# Fitting a nanobody to an MqsA family antitoxin

A tryptophan, with its broad indole ring, marked the site on this target, a type II toxin-antitoxin system MqsA family antitoxin from a Chloroflexota bacterium. It lay on a strand near a helix bearing both charged and hydrophobic side chains.

Target sequence: MDTQEEKMMSCSFCGGELEERLVQHEYRWEGKLFVFEDIPARVCRQCGEKYFDAKVVKAMERAVLCQLKPKRILQVPLFSYSEVAVA

Starting binder, a 120-residue nanobody: QVQLQESGGGLVQAGGSLRLSCAASGSTSGISFTGWYRQAPGKEREFVAGIFSDGSTVYADSVKGRFTISRDNDTVYLQMNSLKPEDTAVYYCAAFERDRDGGGTLYIYWGQGTQVTVSS

The two are predicted to dock like this:
């Protein structure tokens, strides 16, 4: 068997080239928003689609599902459309 | 598509033990994580212990050293030793399945809950 994980070389959505970088990622679970920073991802240079290795996904799931203590709590502005609509 | 049946709850004296079971049925091959959560009256549901499909386990600090989670096929067990009155709660089993198409959606299946009451 190959001893190295083969990485996706091209975007499965648009065919563009992937580059590795750290990203911010938002995760929604049961009506709550979780924000992760410095997440390793392969990102399409053409369309911006993000791809994560299985171990990275597991780490994010562990934080959410096991209620790990977050670094900090963010305050996020919330708008309803009725308050911002132009008559 | 996944059904969970908890069992093993009841009334026990402080210092005693109980073993909870969570039997999963249906399309269980996609489950990536199974966990126990508990909710006492007037409190939010809190994480207790969980097990990933690769066998790795996680425990809340409040139960570490007293509770042990394990899995045998589609049944997840929670061995609860040295029980304290503050462990009194309804215990829920939950199974989590990741969307196969990579959309980032996490599907959740909850059991009905089983009451654990620890008397002093």
């Amino acid at each position: 068997m190959d001893t190295q994980e083969e990485k996706m070389m091209s975007c499965s959505f648009c065919g563009g080239e992937l580059e590795e970088r750290l990203v911010q990622h938002e995760y929604r679970w049961e009506g709550k928003l979780f924000v992760f920073e410095d997440i390793p991802a392969r990102v399409c240079r053409q369309c911006g689609e993000k791809y994560f290795d299985a171990k990275v996904v597991k780490a994010m799931e562990r934080a959410v599902l096991c209620q790990l203590k977050p670094k900090r709590i963010l305050q996020v502005p919330l708008f309803s459309y009725s308050e911002v609509a132009v008559a | 598509q996944v059904q969970l049946q908890e069992s093993g709850g009841g009334l026990v004296q402080a210092g005693g033990s109980l073993r909870l079971s969570c039997a999963a049925s249906g399309s269980t091959s996609g489950i990536s994580f199974t966990g126990w959560y508990r909710q006492a009256p007037g409190k939010e549901r809190e994480f207790v212990a969980g097990i990933f499909s690769d066998g790795s386990t996680v425990y809340a600090d409040s139960v570490k050293g007293r509770f042990t989670i394990s899995r045998d096929n589609d049944t997840v067990y929670l061995q609860m030793n040295s029980l304290k009155p503050e462990d009194t709660a309804v215990y829920y089993c939950a199974a989590f399945e990741r969307d196969r198409d990579g959309g980032g959606t996490l599907y959740i299946y909850w059991g009905q809950g089983t009451q654990v009451t620890v008397s002093s």

Every structure and outcome here came from computation, and no affinity was measured. Residues are numbered sequentially along each chain, without an antibody numbering scheme. Each step introduced binder mutations into the working design, the best so far, and was judged against it.

## Step 1: F33W and D54W

Binder F33, in CDR1, rested against target L65 and C66, while D54, in CDR2, formed a salt bridge with target K58. Predicted binding fell sharply with tryptophan at both positions, and the pair was dropped. The variant had no reliable docked position. Crowding at 33 or the missing charge at 54 could have been responsible.

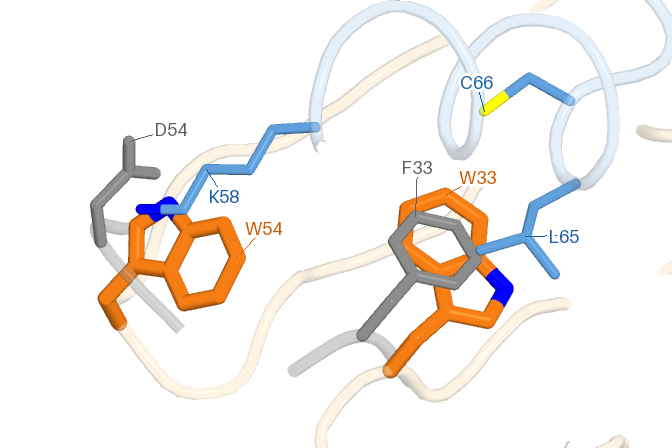
F33W and D54W beside target K58, L65 and C66, with old side chains gray, new ones orange and target residues blue. Only one of the repeated predictions is pictured each time, with dashes for its possible hydrogen bonds; some don't hold up in repeat predictions, and the text doesn't count them.

## Step 2: F52N

Binder F52, in CDR2, lay against target K58 and R62. The change to asparagine greatly decreased predicted affinity and was rejected. No convincing complex emerged. Lysine and arginine have long hydrocarbon stems, which an aromatic ring probably covered better than a small polar amide could.

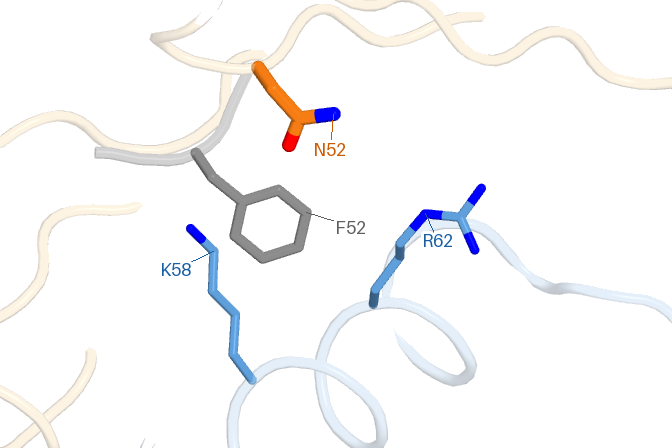
F52N with target K58 and R62.

## Step 3: G103L

Binder G103, in CDR3, had no lasting contact with the target. For the leucine variant, modelled binding stayed about the same, so glycine remained. Leucine found no stable partner either, which probably explained the indifference.

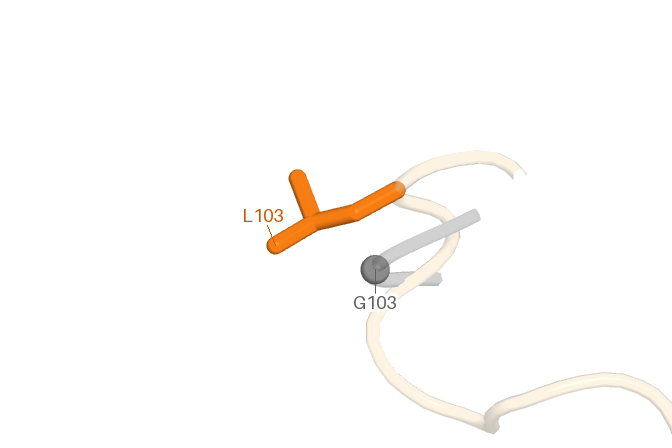
G103L, with no target residue near enough to draw.

## Step 4: S56R and V58G

In CDR2, S56 hydrogen-bonded to target K58, and V58 leaned on target R62 and C66. Together the mutations made a far looser binder in the prediction and were discarded. The variant could not be placed with confidence. Arginine may have been repelled by this positive patch, while glycine offered no side chain for packing.

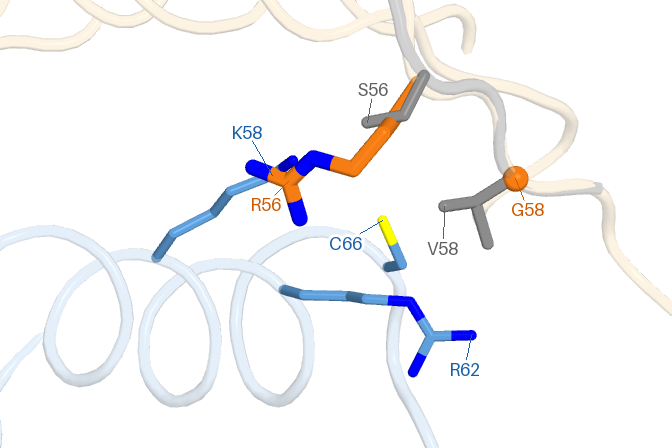
S56R and V58G, overlaid on the earlier pose, with target K58, R62 and C66.

## Step 5: S32Y and D54N

Binder S32, in CDR1, made no consistent contact, whereas D54 paired with target K58. This variant was expected to bind much more weakly and was set aside. Its placement was uncertain. Asparagine resembles aspartate without the charge, so a lost salt bridge was a plausible cause, though the bulky tyrosine could also have interfered.

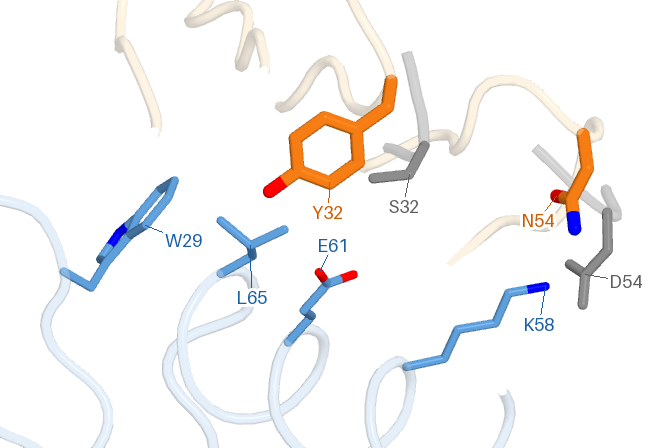
S32Y and D54N with target W29, K58, E61 and L65.

## Step 6: F52L, R98Q and L106V

Binder F52 covered target K58 and R62. In CDR3, R98 formed a salt bridge with target E61, and L106 touched target E61 and L65. Computed binding was greatly reduced, and none of the mutations was kept. No dependable binding mode appeared. A ring, a charge and some hydrophobic reach had vanished together, so their costs could not be separated.

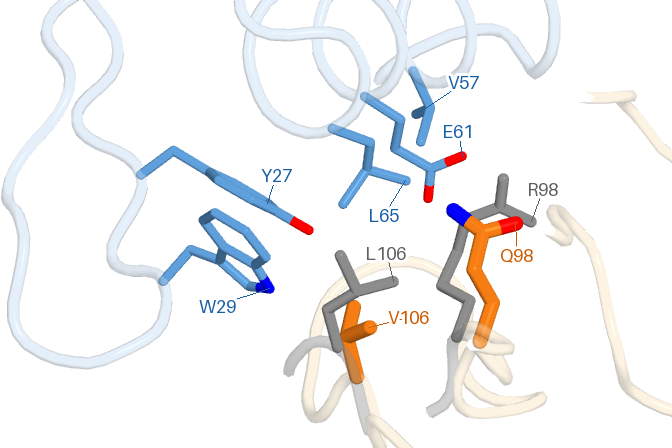
R98Q and L106V, overlaid on the earlier pose, with target Y27, W29, V57, E61 and L65.

## Step 7: F52L and I108L

Binder F52 sat on target K58 and R62, and I108, in CDR3, on target W29. The two leucines lowered predicted affinity steeply and were rejected. The model found no trustworthy arrangement. Hydrophobicity alone may have been insufficient at 52, although the altered branching at 108 could have contributed.

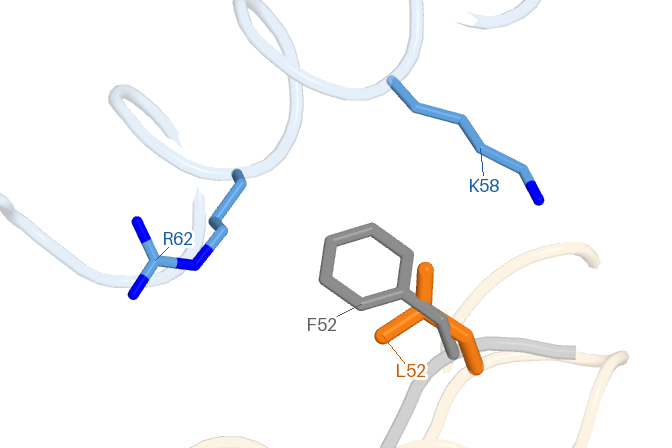
F52L with target K58 and R62.

## Step 8: F52M and V58L

Binder F52 contacted target K58 and R62, with V58 alongside on target R62 and C66. For this variant, modelled binding deteriorated severely, leaving the starting design in place. Docking was again unresolved. Flexible methionine may have been a poor substitute for a flat ring, but the larger residue at 58 was not tested separately.

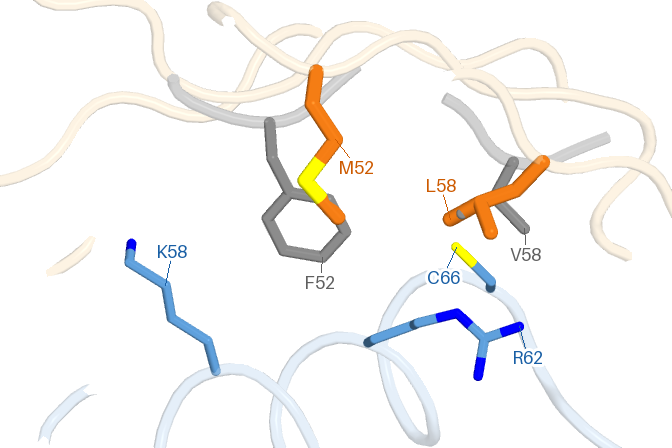
F52M and V58L with target K58, R62 and C66.

## Step 9: S56D and D101Y

Binder S56 offered a hydrogen bond to target K58, while D101, in CDR3, had no regular partner. The pair produced a tighter binder in the prediction and became the working design. D56 packed against target K58 and joined D54 in forming a salt bridge to it, whereas Y101 remained unengaged. The added charge pairing was the likelier explanation, though neither mutation was tried alone.

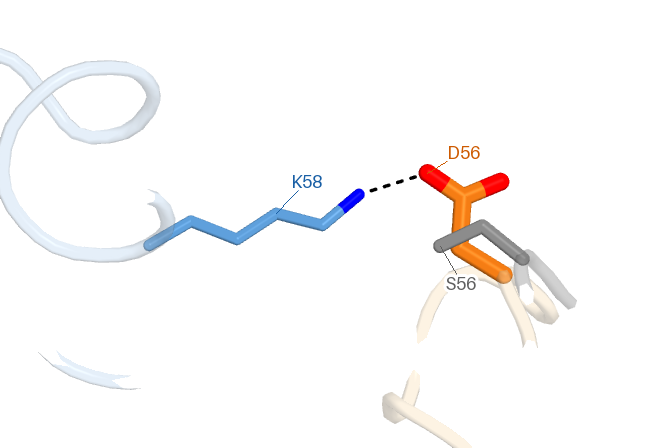
S56D with target K58.

## Step 10: V58D and I108S

Binder V58 lay on target R62 and C66, and I108 on target W29 and E30. The variant was expected to bind more tightly, and both mutations were carried forward.

D58 preserved the packing and added a salt bridge to target R62, while S108 hydrogen-bonded to target E30. Binder Y37 now reached target W29, and L106 gained contact with target V64 and a backbone-to-backbone hydrogen bond with target R28. Binder R45 lost a backbone hydrogen bond with target Q67. Better charge matching may have helped, as may a smaller residue that let CDR3 settle against the strand.

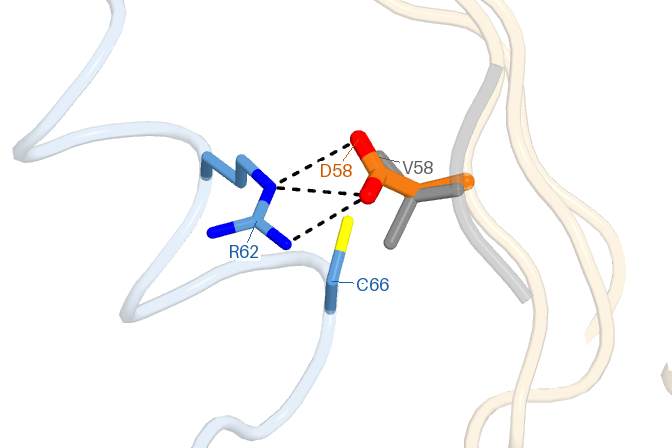
V58D with target R62 and C66.

## Step 11: F96R, G104W and L106Y

In CDR3, F96 touched target W29 and L65, and G104 shared a backbone hydrogen bond with target R28. L106 did likewise while nestling among target Y27, W29, E61, V64 and L65. Predicted binding was reduced, and the working design stood.

R96 hydrogen-bonded to target Y27 and touched L65, and W104 met target H25 and the target's own F52. However, Y106 only grazed target Y27, and both backbone bonds disappeared. The bulkier residues probably pushed the loop off the strand.

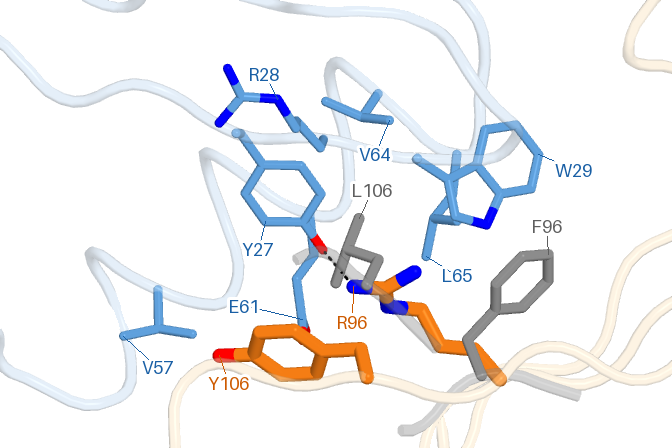
F96R and L106Y with target Y27, R28, W29, V57, E61, V64 and L65.

## Step 12: T105H

Binder T105, in CDR3, only brushed target R28. Histidine left computed affinity essentially unaltered and was not adopted. It did pack against that arginine, but the extra contact apparently offered little net benefit.

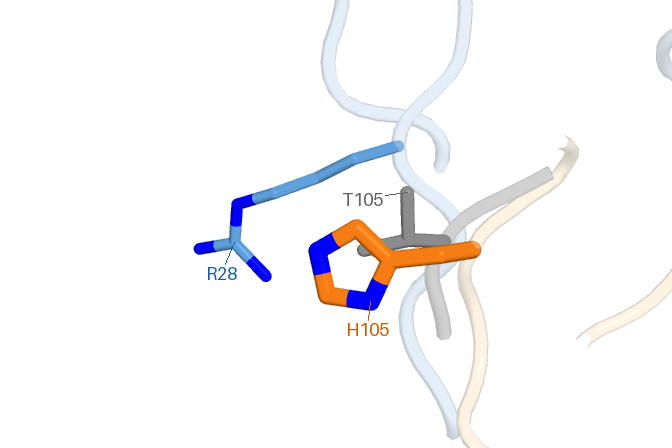
T105H with target R28.

## Step 13: F96V

Binder F96 lay against target W29 and L65. For the valine variant, predicted binding improved, and it became the working design. V96 touched only target L65, but binder S108 gained a hydrogen bond to target W29, and R45 recovered its bond with target Q67. A smaller hydrophobic residue probably let its neighbors fit better.

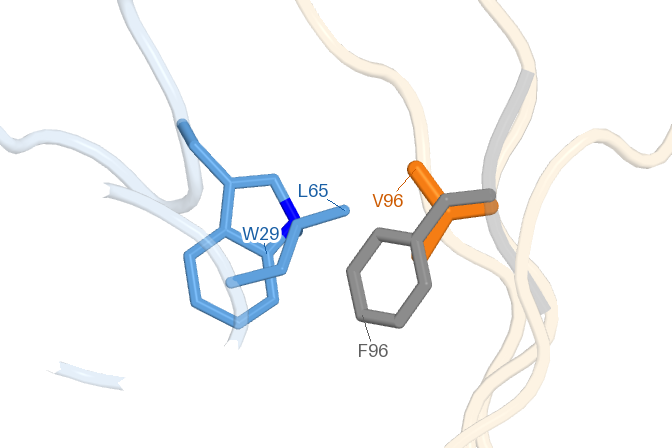
F96V with target W29 and L65.

## Step 14: F33Y, R98Y and L106P

Binder F33 contacted target L65 and C66, R98 paired with target E61, and L106 bridged the target's strand and helix. These mutations gave a looser binder in the model and were discarded.

Y33 kept the old contacts, but Y98 had no steady partner, and P106 retained only target Y27 and W29. Proline lacks an amide hydrogen, and the backbone bond from 106 to target R28 was gone. Losses at 98 and 106 were the likeliest causes.

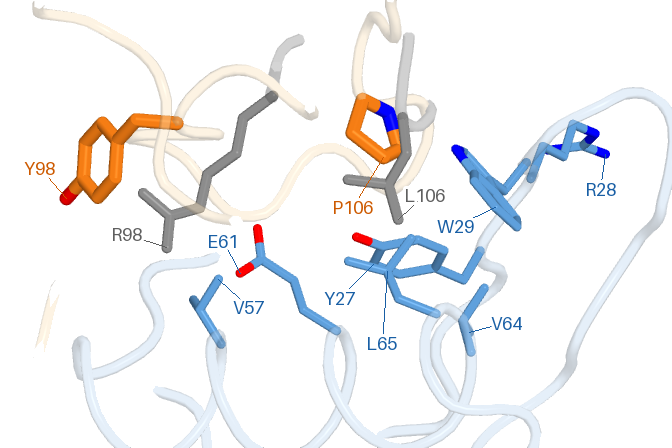
R98Y and L106P with target Y27, R28, W29, V57, E61, V64 and L65.

## Step 15: G103L

Binder G103 by now skimmed target E26. The leucine variant was expected to bind about as tightly as the working design, so glycine stayed. L103 made only glancing contact with target H25, apparently too little to matter.

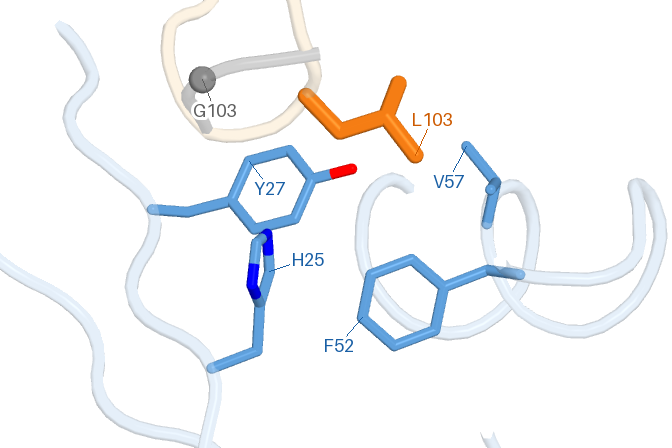
G103L with target H25, Y27, F52 and V57.

## Step 16: F52Y, G102N and L106P

Binder F52 covered target K58 and R62, G102 in CDR3 was unengaged, and L106 joined the strand and helix contacts. Modelled binding weakened, and all three mutations were dropped.

Y52 touched only target K58, N102 found no partner, and P106 again kept just target Y27 and W29. Neither 104 nor 106 retained its backbone bond to target R28. New contacts from binder S32 to target E61 and T105 to target R28 apparently did not compensate. Proline was a plausible cause, though tyrosine could have shared the cost.

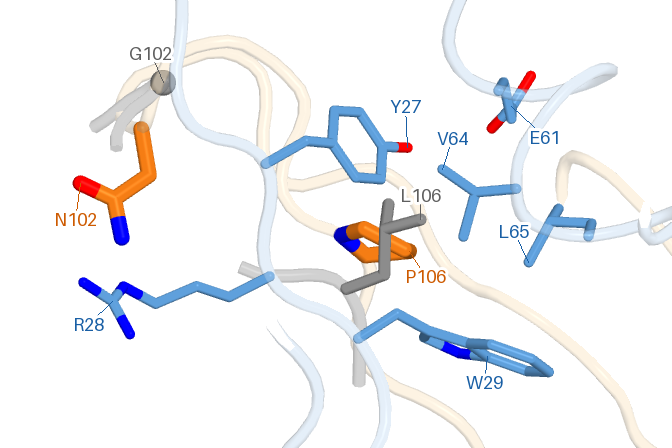
G102N and L106P with target Y27, R28, W29, E61, V64 and L65.

## Step 17: S32I, G102N and G103L

Binder S32 and G103 lightly touched target E61 and E26, respectively, while G102 had no steady contact. The combination increased predicted affinity and became the working design.

L103 now packed on target F52 and V57 and made a backbone hydrogen bond with target H25. I32 only brushed target E61 and L65, N102 stayed unengaged, and R98 and L106 lost some helix packing. Since G103L alone had twice changed little, its companions may have helped position the leucine.

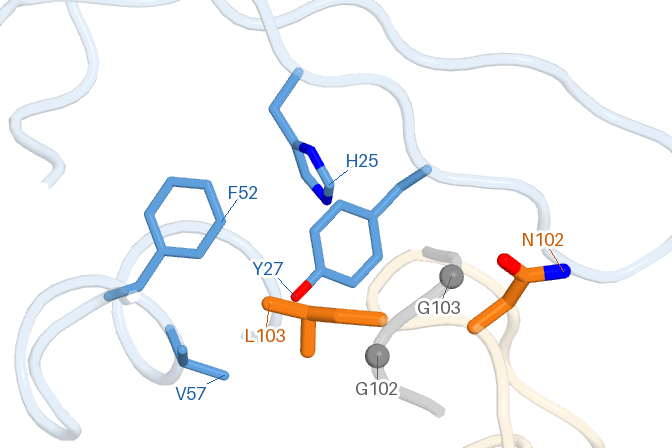
G102N and G103L with target H25, Y27, F52 and V57.

## Step 18: D58F, V96L and G104I

Binder D58 paired with target R62 and touched C66, V96 met target L65, and G104 bonded to the backbone of target R28. For this variant, predicted binding deteriorated, and it was rejected.

F58 kept the packing but lost the salt bridge. L96 added contact with target W29, and I104 preserved the backbone bond while packing on target R28. The extra packing may have failed to repay the lost charge, or renewed bulk at 96 may have hindered the fit.

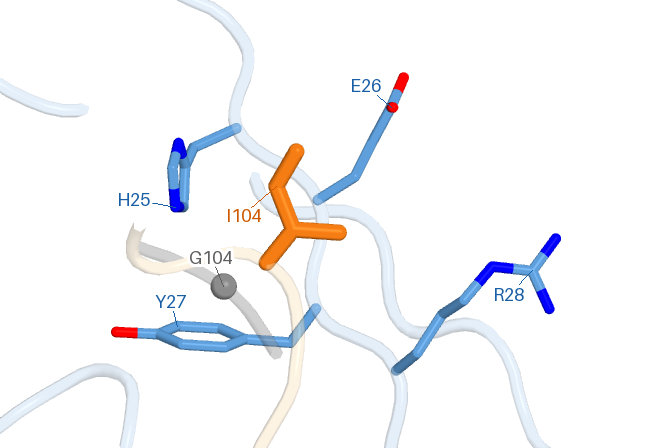
G104I with target H25, E26, Y27 and R28.

## What the predictions favored

The best design came from step 17 and carried S32I, S56D, V58D, F96V, D101Y, G102N, G103L and I108S. Its interface was modelled with confidence, and it was predicted to bind far better than the start.

Final sequence: QVQLQESGGGLVQAGGSLRLSCAASGSTSGIIFTGWYRQAPGKEREFVAGIFSDGDTDYADSVKGRFTISRDNDTVYLQMNSLKPEDTAVYYCAAVERDRYNLGTLYSYWGQGTQVTVSS

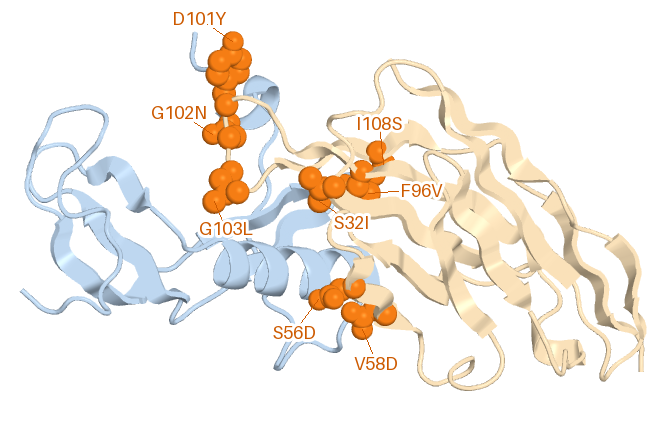
The final complex, with the target pale blue, the binder pale orange and the changed side chains as orange spheres.

Along the target helix, the predictions favored complementary charges: binder aspartates at 54 and 56 for target K58, another at 58 for target R62, and R98 for target E61. Binder F52 covered the stems of the basic pair, and every variant replacing it fared worse, although only F52N was tested alone. Binder F33, Y37, F47 and V96 surrounded target L65, C66 and Q67.

Along the strand, the predictions favored backbone bonds from binder 104 and 106 to target R28. Leucine at 106 fitted among target Y27, W29 and L65, and leucine at 103 reached target F52 and V57 once its companion mutations were present. Small residues suited the area around target W29, with valine at 96 and serine at 108, while binder W110 engaged target E30.

The changes to avoid, mostly inferred from combined mutations, were losing the ring at binder 52, removing the paired charges, putting arginine at 56, adding bulk at 96, and replacing L106, particularly with proline or tyrosine.